Substitutions in an antibody Fv against a DUF3253 protein

The target is a DUF3253 domain-containing protein from Hyphomicrobiales: MADDALIETTLLDLVAERGAGKTVCPSEVARALGGPHPDGWGPLMQPVRRVAVRLAKAGRIAILRKGRPVDPDDFRGIYRLGPPASGPGSQSGV

The starting Fv, with VH and VL each numbered sequentially, is: VH: EVQLVQSGAEVKKPGSSVKVSCKASGGTFSRYSISWVRQAPGQGLEWMGGIYIYYGTTNYAQKFQGRVTITADESTSTAYMELSSLRSEDTAVYYCARAVDPQILYFESWGQGTLVTVSS VL: NFMLTQPHSVSESPGKTVTISCTRSSGGPLPTHLYWYQQRPGSAPTTVIYRGTNRPSGVPDRFSGSIDSSSNSASLTISGLKTEDEADYYCQSTPLLTSRRVFGGGTKLTVL

Predicted complex (target, then binder):
Amino acid sequence: MADDALIETTLLDLVAERGAGKTVCPSEVARALGGPHPDGWGPLMQPVRRVAVRLAKAGRIAILRKGRPVDPDDFRGIYRLGPPASGPGSQSGV
Amino acid sequence: EVQLVQSGAEVKKPGSSVKVSCKASGGTFSRYSISWVRQAPGQGLEWMGGIYIYYGTTNYAQKFQGRVTITADESTSTAYMELSSLRSEDTAVYYCARAVDPQILYFESWGQGTLVTVSS
Amino acid sequence: NFMLTQPHSVSESPGKTVTISCTRSSGGPLPTHLYWYQQRPGSAPTTVIYRGTNRPSGVPDRFSGSIDSSSNSASLTISGLKTEDEADYYCQSTPLLTSRRVFGGGTKLTVL
Repeated sequence: MADDALIETTLLDLVAERGAGKTVCPSEVARALGGPHPDGWGPLMQPVRRVAVRLAKAGRIAILRKGRPVDPDDFRGIYRLGPPASGPGSQSGV
Repeated sequence: EVQLVQSGAEVKKPGSSVKVSCKASGGTFSRYSISWVRQAPGQGLEWMGGIYIYYGTTNYAQKFQGRVTITADESTSTAYMELSSLRSEDTAVYYCARAVDPQILYFESWGQGTLVTVSS
Repeated sequence: NFMLTQPHSVSESPGKTVTISCTRSSGGPLPTHLYWYQQRPGSAPTTVIYRGTNRPSGVPDRFSGSIDSSSNSASLTISGLKTEDEADYYCQSTPLLTSRRVFGGGTKLTVL
């Protein structure tokens, strides 16, 4: 519980710090909490993914692969974290 | 319960170096992140850099890059900060501060401070 | 560039409430990883708030912290002021991409 809240706060801070139109690697969230060595941050990668999925489903972030938002309930492999997506085309001409 | 005890005050000449120690007791030293923070007379706190003990990984403030070296000795539970090419504006109280995984961003305890005076 | 601005000084009477602000003055949002330290004259700093709102064990509950995203600021609030609260107070945050620590300029609290 407390660990998920700490991960959430850290994830949101990093996405905001990186800025609009940019993304962060989930390992950056893990390293900010567990330190620079893989033995410290590696075990945090699954909790980070769980929190990222929850935040993406709540519309607070986007999970991306190769620059595209993915379904937070159905994705595999390397992913990035970014600001919430408005969906394809929502930025164009409104 | 975790205590950080620093070495005593020092008087240094310009151009020399100073090495301040910070001995930790309590907890698991290898899980510590030790930062060094200084405070010039009448001034605020200034972060200099830190070390994640387990792997010896350091991060330095850009202002001090090239002049500061932070090290640790696990066998004595002691961290060190060495500042070289001292100038009068380096006169300050130097503090060590400890963070512990998984909250390595949070200074949970502070040493008592070490006054370093740089004068000719 | 990441800078934290605090009022230089604040004062208030014993038993009253004081609020000390910490504002990010350069562009971008203030992180919620924000910490408050108390430093009495001649003493080392001690932590009174961590991660914006949390108190370490042993810190009185009259100390509280908050983050206000609309004003891009954090606040330390001390209620029921005591003469022993007279100290300098520093906020500190960390740009997480660099892991470098940034302190505010400090606020001198006088209890009159």

Every structure and outcome here is a computational prediction, untested by experiment.

1. Does tyrosine in place of VL Leu97 undermine what the starting design already does well? Yes, predicted binding falls sharply. This CDR-L3 leucine lies against target Leu14, Glu17 and Arg18, and its backbone hydrogen-bonds to Glu17. The mutant has no reliable placement on the target, so we can only infer that a rigid phenol ring fits poorly where the branched leucine sits. The starting design remains the running best.

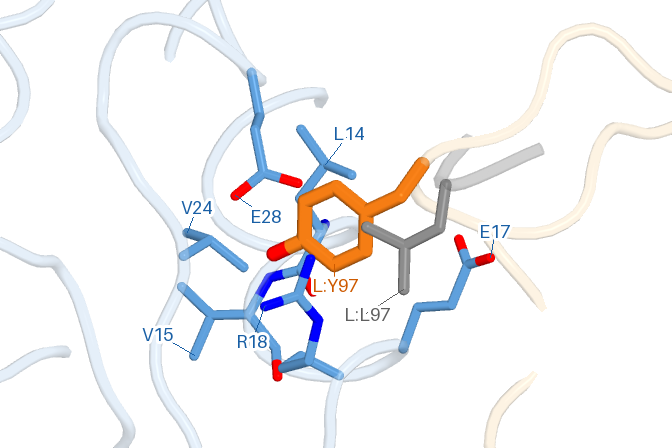
Tyrosine (orange) in place of VL Leu97 (gray), overlaid on the earlier pose, with target residues including Leu14, Glu17 and Arg18 in blue. Here and below, any dashes link polar atoms that lie close in one sampled model; only those that persist from model to model count as bonds in the text.

2. Does threonine in place of VL Leu96 leave the target bound more firmly than the running best does? No, much less firmly, by prediction. Leu96, also in CDR-L3, touches target Thr10 and Leu14 and bonds through its backbone to Glu17. No dependable complex emerges with threonine, which may be too short and polar to cover that stretch of helix.

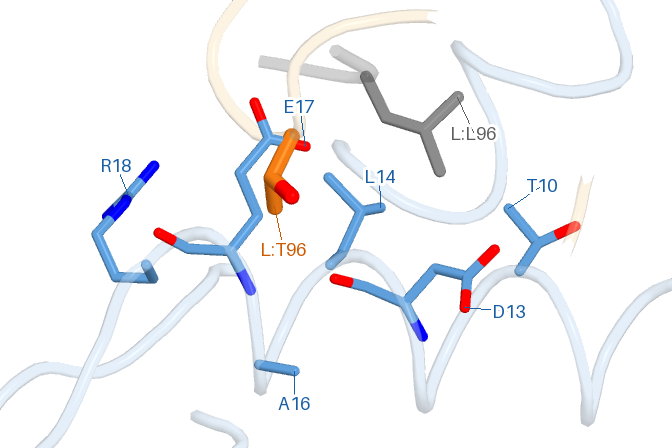
Threonine in place of VL Leu96, overlaid on the earlier pose near target Thr10, Leu14 and Glu17.

3. Can we order the mutant with leucine in place of VL Pro29 without worrying about losing binding? No, binding is expected to drop steeply. The proline, in CDR-L1, rests on target Ala16, whereas the mutant cannot be positioned with confidence. Proline restricts the backbone, so its value may lie in shaping the loop as much as in that small contact.

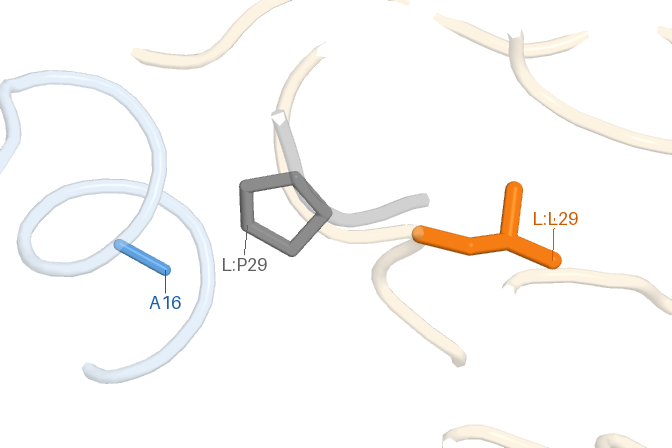
Leucine in place of VL Pro29, overlaid on the earlier pose beside target Ala16.

4. Should asparagine in place of VL Leu97 be considered a gain-of-binding substitution? No, it brings a large predicted loss. Asparagine is close to leucine in size, but its polar amide is probably a poor partner for target Leu14 and the hydrocarbon stems of Glu17 and Arg18. The mutant's own contacts are too uncertain to read.

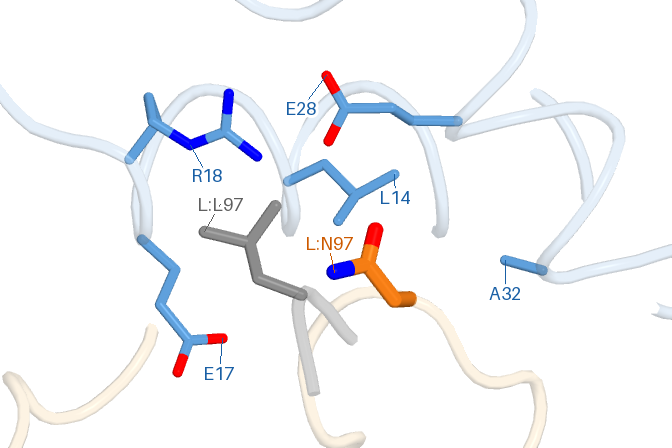
Asparagine in place of VL Leu97, with target Leu14, Glu17 and Arg18.

5. Do leucine in place of VL Pro29 and asparagine in place of VL Pro31 undermine the running best? Yes, modelled binding is far weaker. Pro29 meets target Ala16 and Pro31 only grazes Asp13, and without them no convincing binding arrangement appears. Leucine at position 29 is already damaging alone, so we learn little about the asparagine.

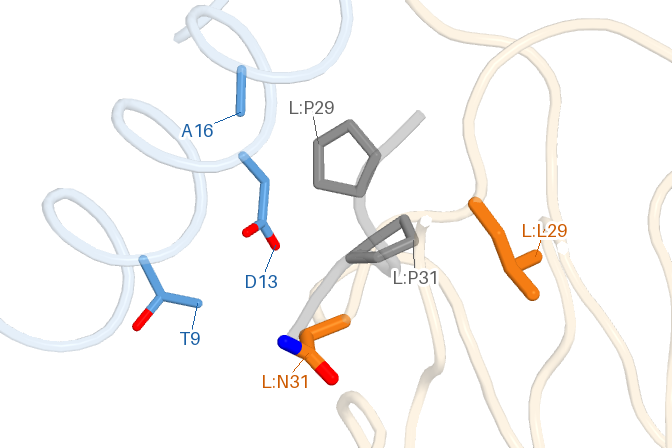
Leucine in place of VL Pro29 and asparagine in place of VL Pro31, with target Thr9, Asp13 and Ala16.

6. Would you expect glutamate in place of VL Pro29 to hold the target more firmly? The prediction is no, far less firmly. Nothing can be said with confidence about what replaces the contact with target Ala16. Since a charged residue fares as badly as a hydrophobic one, losing the proline ring is the likely common cause.

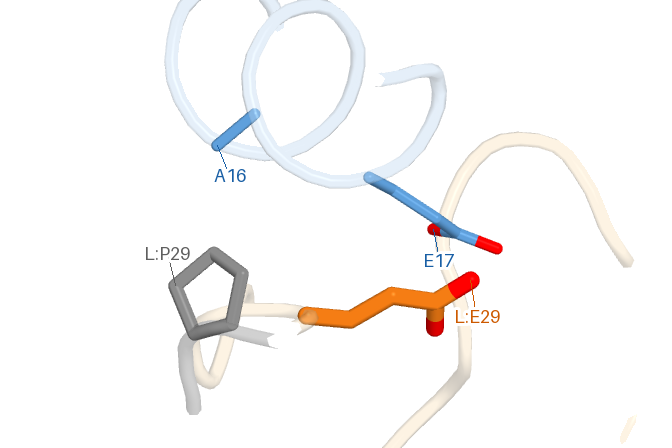
Glutamate in place of VL Pro29, overlaid on the earlier pose near target Ala16 and Glu17.

7. Can we take leucine in place of VH Tyr55 together with arginine in place of VL Thr32 without losing binding? Yes, predicted binding holds about steady. In CDR-H2, Tyr55 lies against target His37 and Asp39, while leucine meets Pro36 and His37. In CDR-L1, arginine keeps the backbone hydrogen bond to target Asp13 but loses the one from threonine's hydroxyl. Both positions seem tolerant, though opposing effects could cancel, and neither substitution is carried forward.

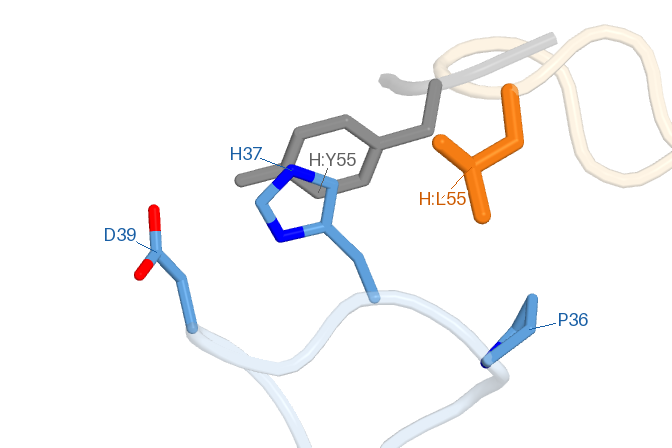
Leucine in place of VH Tyr55, with target Pro36, His37 and Asp39.

8. Does tyrosine in place of VL Leu96 count as a gain of binding? No, the computed loss is large. The mutant finds no trustworthy position, leaving the former contacts with target Thr10, Leu14 and Glu17 in doubt. With both a smaller and a larger hydroxyl-bearing residue faring poorly, this site appears to favor leucine's size and nonpolar surface.

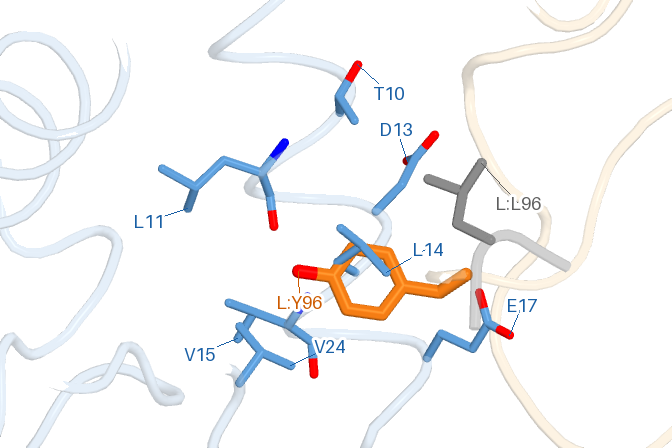
Tyrosine in place of VL Leu96, overlaid on the earlier pose among target Thr10, Asp13, Leu14 and Glu17.

9. Does phenylalanine in place of VL Arg51 undermine what the running best does well? Yes, it weakens predicted binding. Both side chains reach from CDR-L2 to target Leu6, so the contacts do not explain the loss. Arginine's charge or flexibility may matter, even beside a hydrophobic partner.

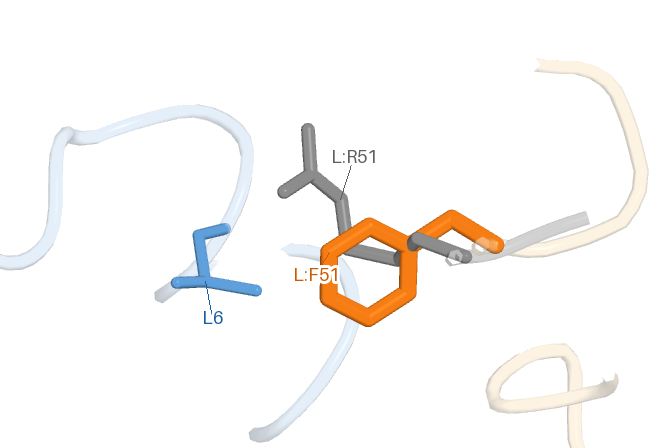
Phenylalanine in place of VL Arg51, beside target Leu6.

10. With asparagine in place of VL Thr32 and arginine in place of VL Leu97, is the target bound more firmly? No, it is predicted to be held much more weakly. Thr32 hydrogen-bonds to target Asp13 and Leu97 covers Leu14, Glu17 and Arg18, but how the mutant sits is unresolved. Earlier results cast suspicion on the loss of Leu97, although this pair cannot separate the effects.

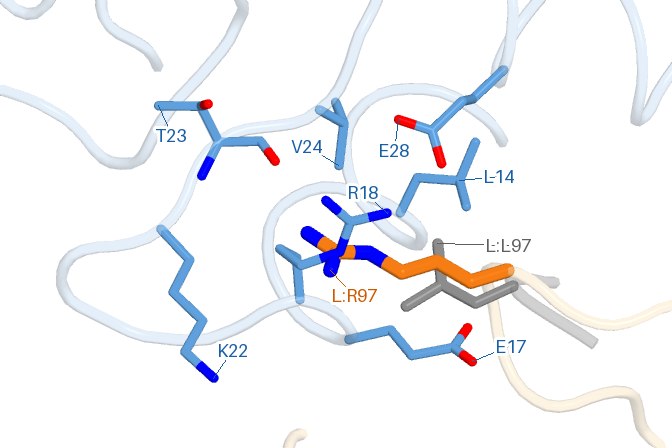
Arginine in place of VL Leu97, overlaid on the earlier pose near target Leu14, Glu17, Arg18 and Glu28.

11. Could we order leucine in place of VH Tyr52 and count on keeping binding? Yes, binding is expected to stay about level. The CDR-H2 tyrosine rests on target Pro36, whereas leucine only brushes Gly35 and Pro36. Aromatic rings often pair well with proline, but this pairing seems dispensable. With no gain, the running best keeps its tyrosine.

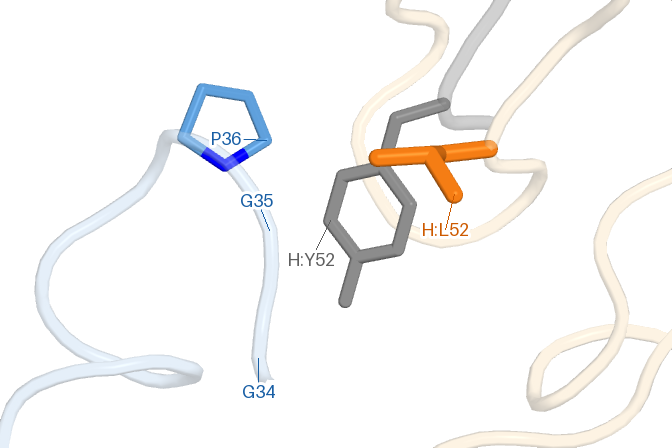
Leucine in place of VH Tyr52, with target Gly34, Gly35 and Pro36.

12. Should we call histidine in place of VL Pro95 a gain-of-binding substitution? No, the predicted effect is roughly neutral. The CDR-L3 proline scarcely reaches target Glu17, while histidine hydrogen-bonds to it and VL Arg24 adds a salt bridge. Meanwhile, VL Leu96 and Leu97 lose their backbone bonds to that glutamate, and Leu97 leaves target Leu14. The gains and losses seem to balance, and the histidine is not retained.

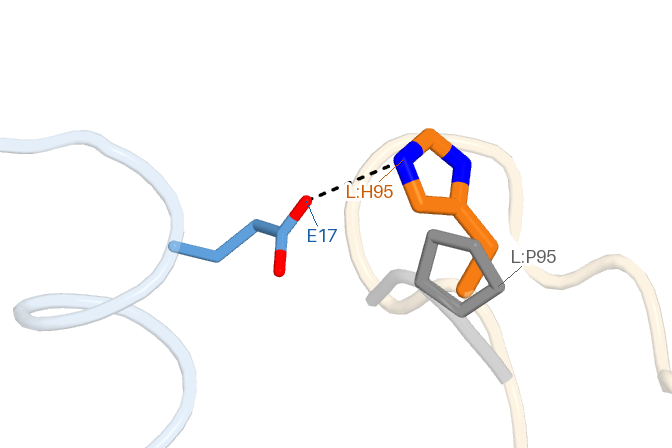
Histidine in place of VL Pro95, beside target Glu17.

13. Does glycine in place of VL Leu97 undercut the running best? Yes, severely, according to the prediction. Glycine has no side chain to lay against target Leu14, Glu17 and Arg18, and it makes a loop more flexible. Either could explain the loss, but the modelled complex is too uncertain to tell us which.

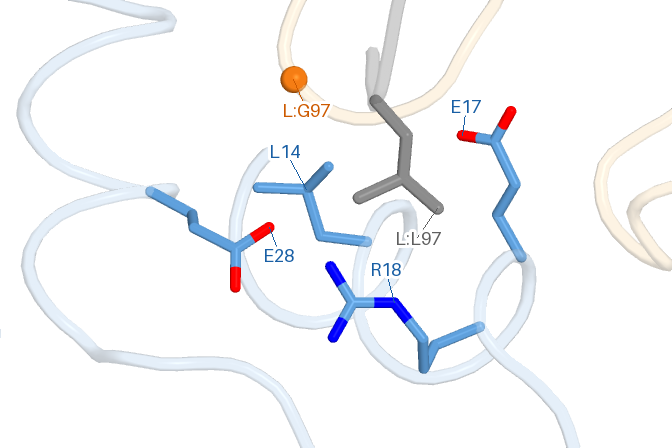
Glycine in place of VL Leu97, with target Leu14, Glu17, Arg18 and Glu28.

14. Do you think tyrosine in place of VH Asp101 leaves the target bound more firmly? Yes, the predicted hold is firmer. The CDR-H3 aspartate makes only glancing contact with target Leu33 and Gly34. Tyrosine lies against Gly34 and Gly40 and hydrogen-bonds to the Gly40 backbone. Glycines leave the main chain accessible, which plausibly suits a flat ring with a hydroxyl at its tip. This mutant becomes the running best.

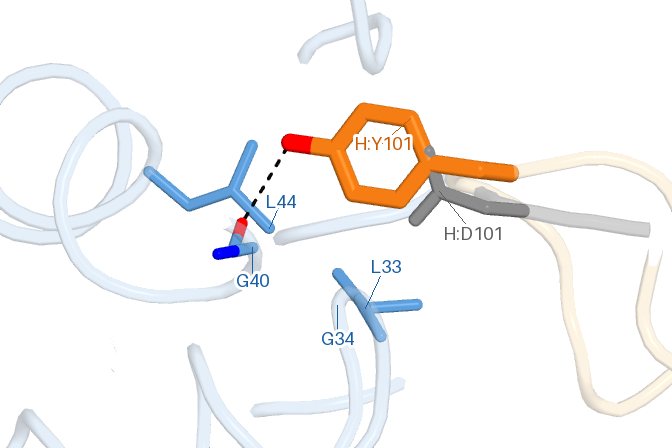
Tyrosine in place of VH Asp101, with target Leu33, Gly34, Gly40 and Leu44.

15. Can we add tyrosine in place of VH Gln103 and glutamate in place of VL Leu97 without sacrificing binding? No, computed binding drops heavily. Gln103, in CDR-H3, contacts target Leu6, and Leu97 contacts Leu14, Glu17 and Arg18, but the mutant has no credible placement. Glutamate would bring negative charge near target Glu17, yet uncharged replacements also fare badly, so losing leucine may be enough. The tyrosine's own effect is unknown.

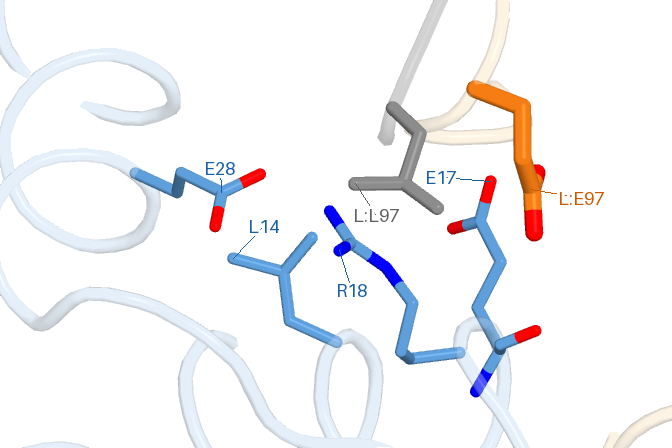
Glutamate in place of VL Leu97, overlaid on the earlier pose near target Leu14, Glu17 and Arg18.

16. Do tryptophan in place of VH Tyr52 and phenylalanine in place of VL His33 undermine the running best? Yes, predicted binding is much poorer. Phenylalanine, in CDR-L1, still touches target Thr9 and Thr10 and adds Leu6, but histidine's hydrogen bond to Thr10 disappears, as does its backbone bond to Asp13. Tryptophan keeps target Pro36 and gives up Gly35. Elsewhere, VH Tyr55 leaves target Asp39, and VH Tyr101 loses its packing and hydrogen bond at target Gly40. The missing bonds probably matter, though neither substitution can be blamed alone.

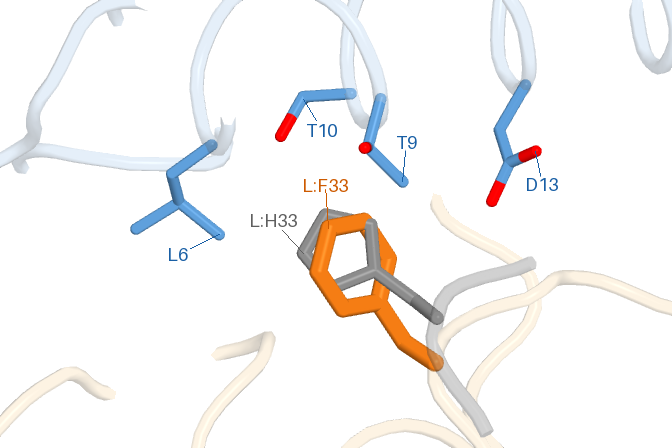
Phenylalanine in place of VL His33, with target Leu6, Thr9, Thr10 and Asp13.

17. Does histidine in place of VH Ile104 give a firmer hold than the running best has? Yes, modelled binding is stronger. This CDR-H3 position shifts its contact from target Leu33 to Gly34. A flat, polar ring may suit the exposed backbone at the end of that helix, although the exchange of contacts alone does not account for the gain. The histidine joins VH Tyr101 in the running best.

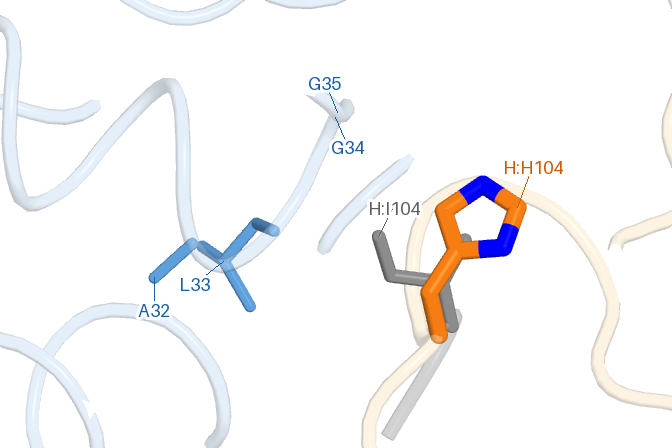
Histidine in place of VH Ile104, with target Ala32, Leu33, Gly34 and Gly35.

18. Can we order serine in place of VH Tyr55 with aspartate in place of VH Thr57 without worrying about binding? Yes, binding is predicted to improve. Serine keeps the contact with target His37 but gives up tyrosine's packing and hydrogen bond at Asp39, while aspartate touches Pro36 as threonine does. The unchanged VH Tyr54 now settles against target His37 and hydrogen-bonds to the backbones of Gly34 and His37. The pair may let this CDR-H2 neighbor seat better, though their separate shares are unknown. Both are carried forward.

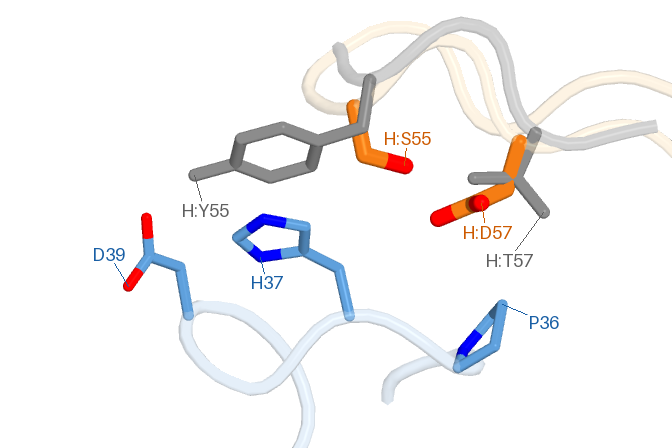
Serine in place of VH Tyr55 and aspartate in place of VH Thr57, with target Pro36, His37 and Asp39.

The best design overall carries Ser55, Asp57, Tyr101 and His104 in VH, leaves VL unchanged, and is predicted to bind far better than the start: VH: EVQLVQSGAEVKKPGSSVKVSCKASGGTFSRYSISWVRQAPGQGLEWMGGIYIYSGDTNYAQKFQGRVTITADESTSTAYMELSSLRSEDTAVYYCARAVYPQHLYFESWGQGTLVTVSS VL: NFMLTQPHSVSESPGKTVTISCTRSSGGPLPTHLYWYQQRPGSAPTTVIYRGTNRPSGVPDRFSGSIDSSSNSASLTISGLKTEDEADYYCQSTPLLTSRRVFGGGTKLTVL

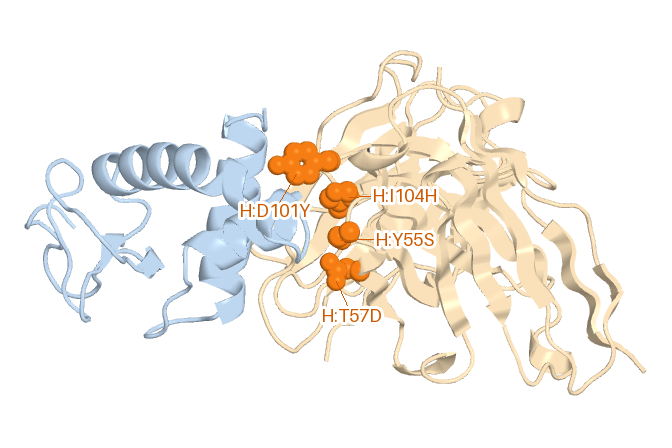
The whole final complex, with the target pale blue, the binder pale orange and the side chains that differ from the start as orange spheres.

What, then, does this target want from a binder? Along its helix from Leu6 to Arg18, the predictions favor keeping the original VL residues. Leu96 and Leu97 supply branched, nonpolar side chains around target Leu14, and Pro29 probably shapes the loop beside target Ala16. VL Thr32 and His33 provide hydrogen bonds to target Asp13, with the histidine also bonding to Thr10, and VL Arg51 does better than phenylalanine next to target Leu6.

Around target Gly34 to Gly40, the predictions favor polar rings that meet accessible backbone: VH Tyr101 and Tyr54 hydrogen-bond to it, and VH His104 lies against it. The small, polar pair of VH Ser55 and Asp57 serves well alongside them, while VH position 52 tolerates leucine in the starting design.

The predictions argue against replacing VL Pro29 and against putting polar, charged or aromatic residues, or glycine, where the CDR-L3 leucines sit. They also disfavor combining tryptophan at VH position 52 with phenylalanine at VL position 33, and they show no benefit from new bonds to target Glu17 that come at the cost of the existing ones.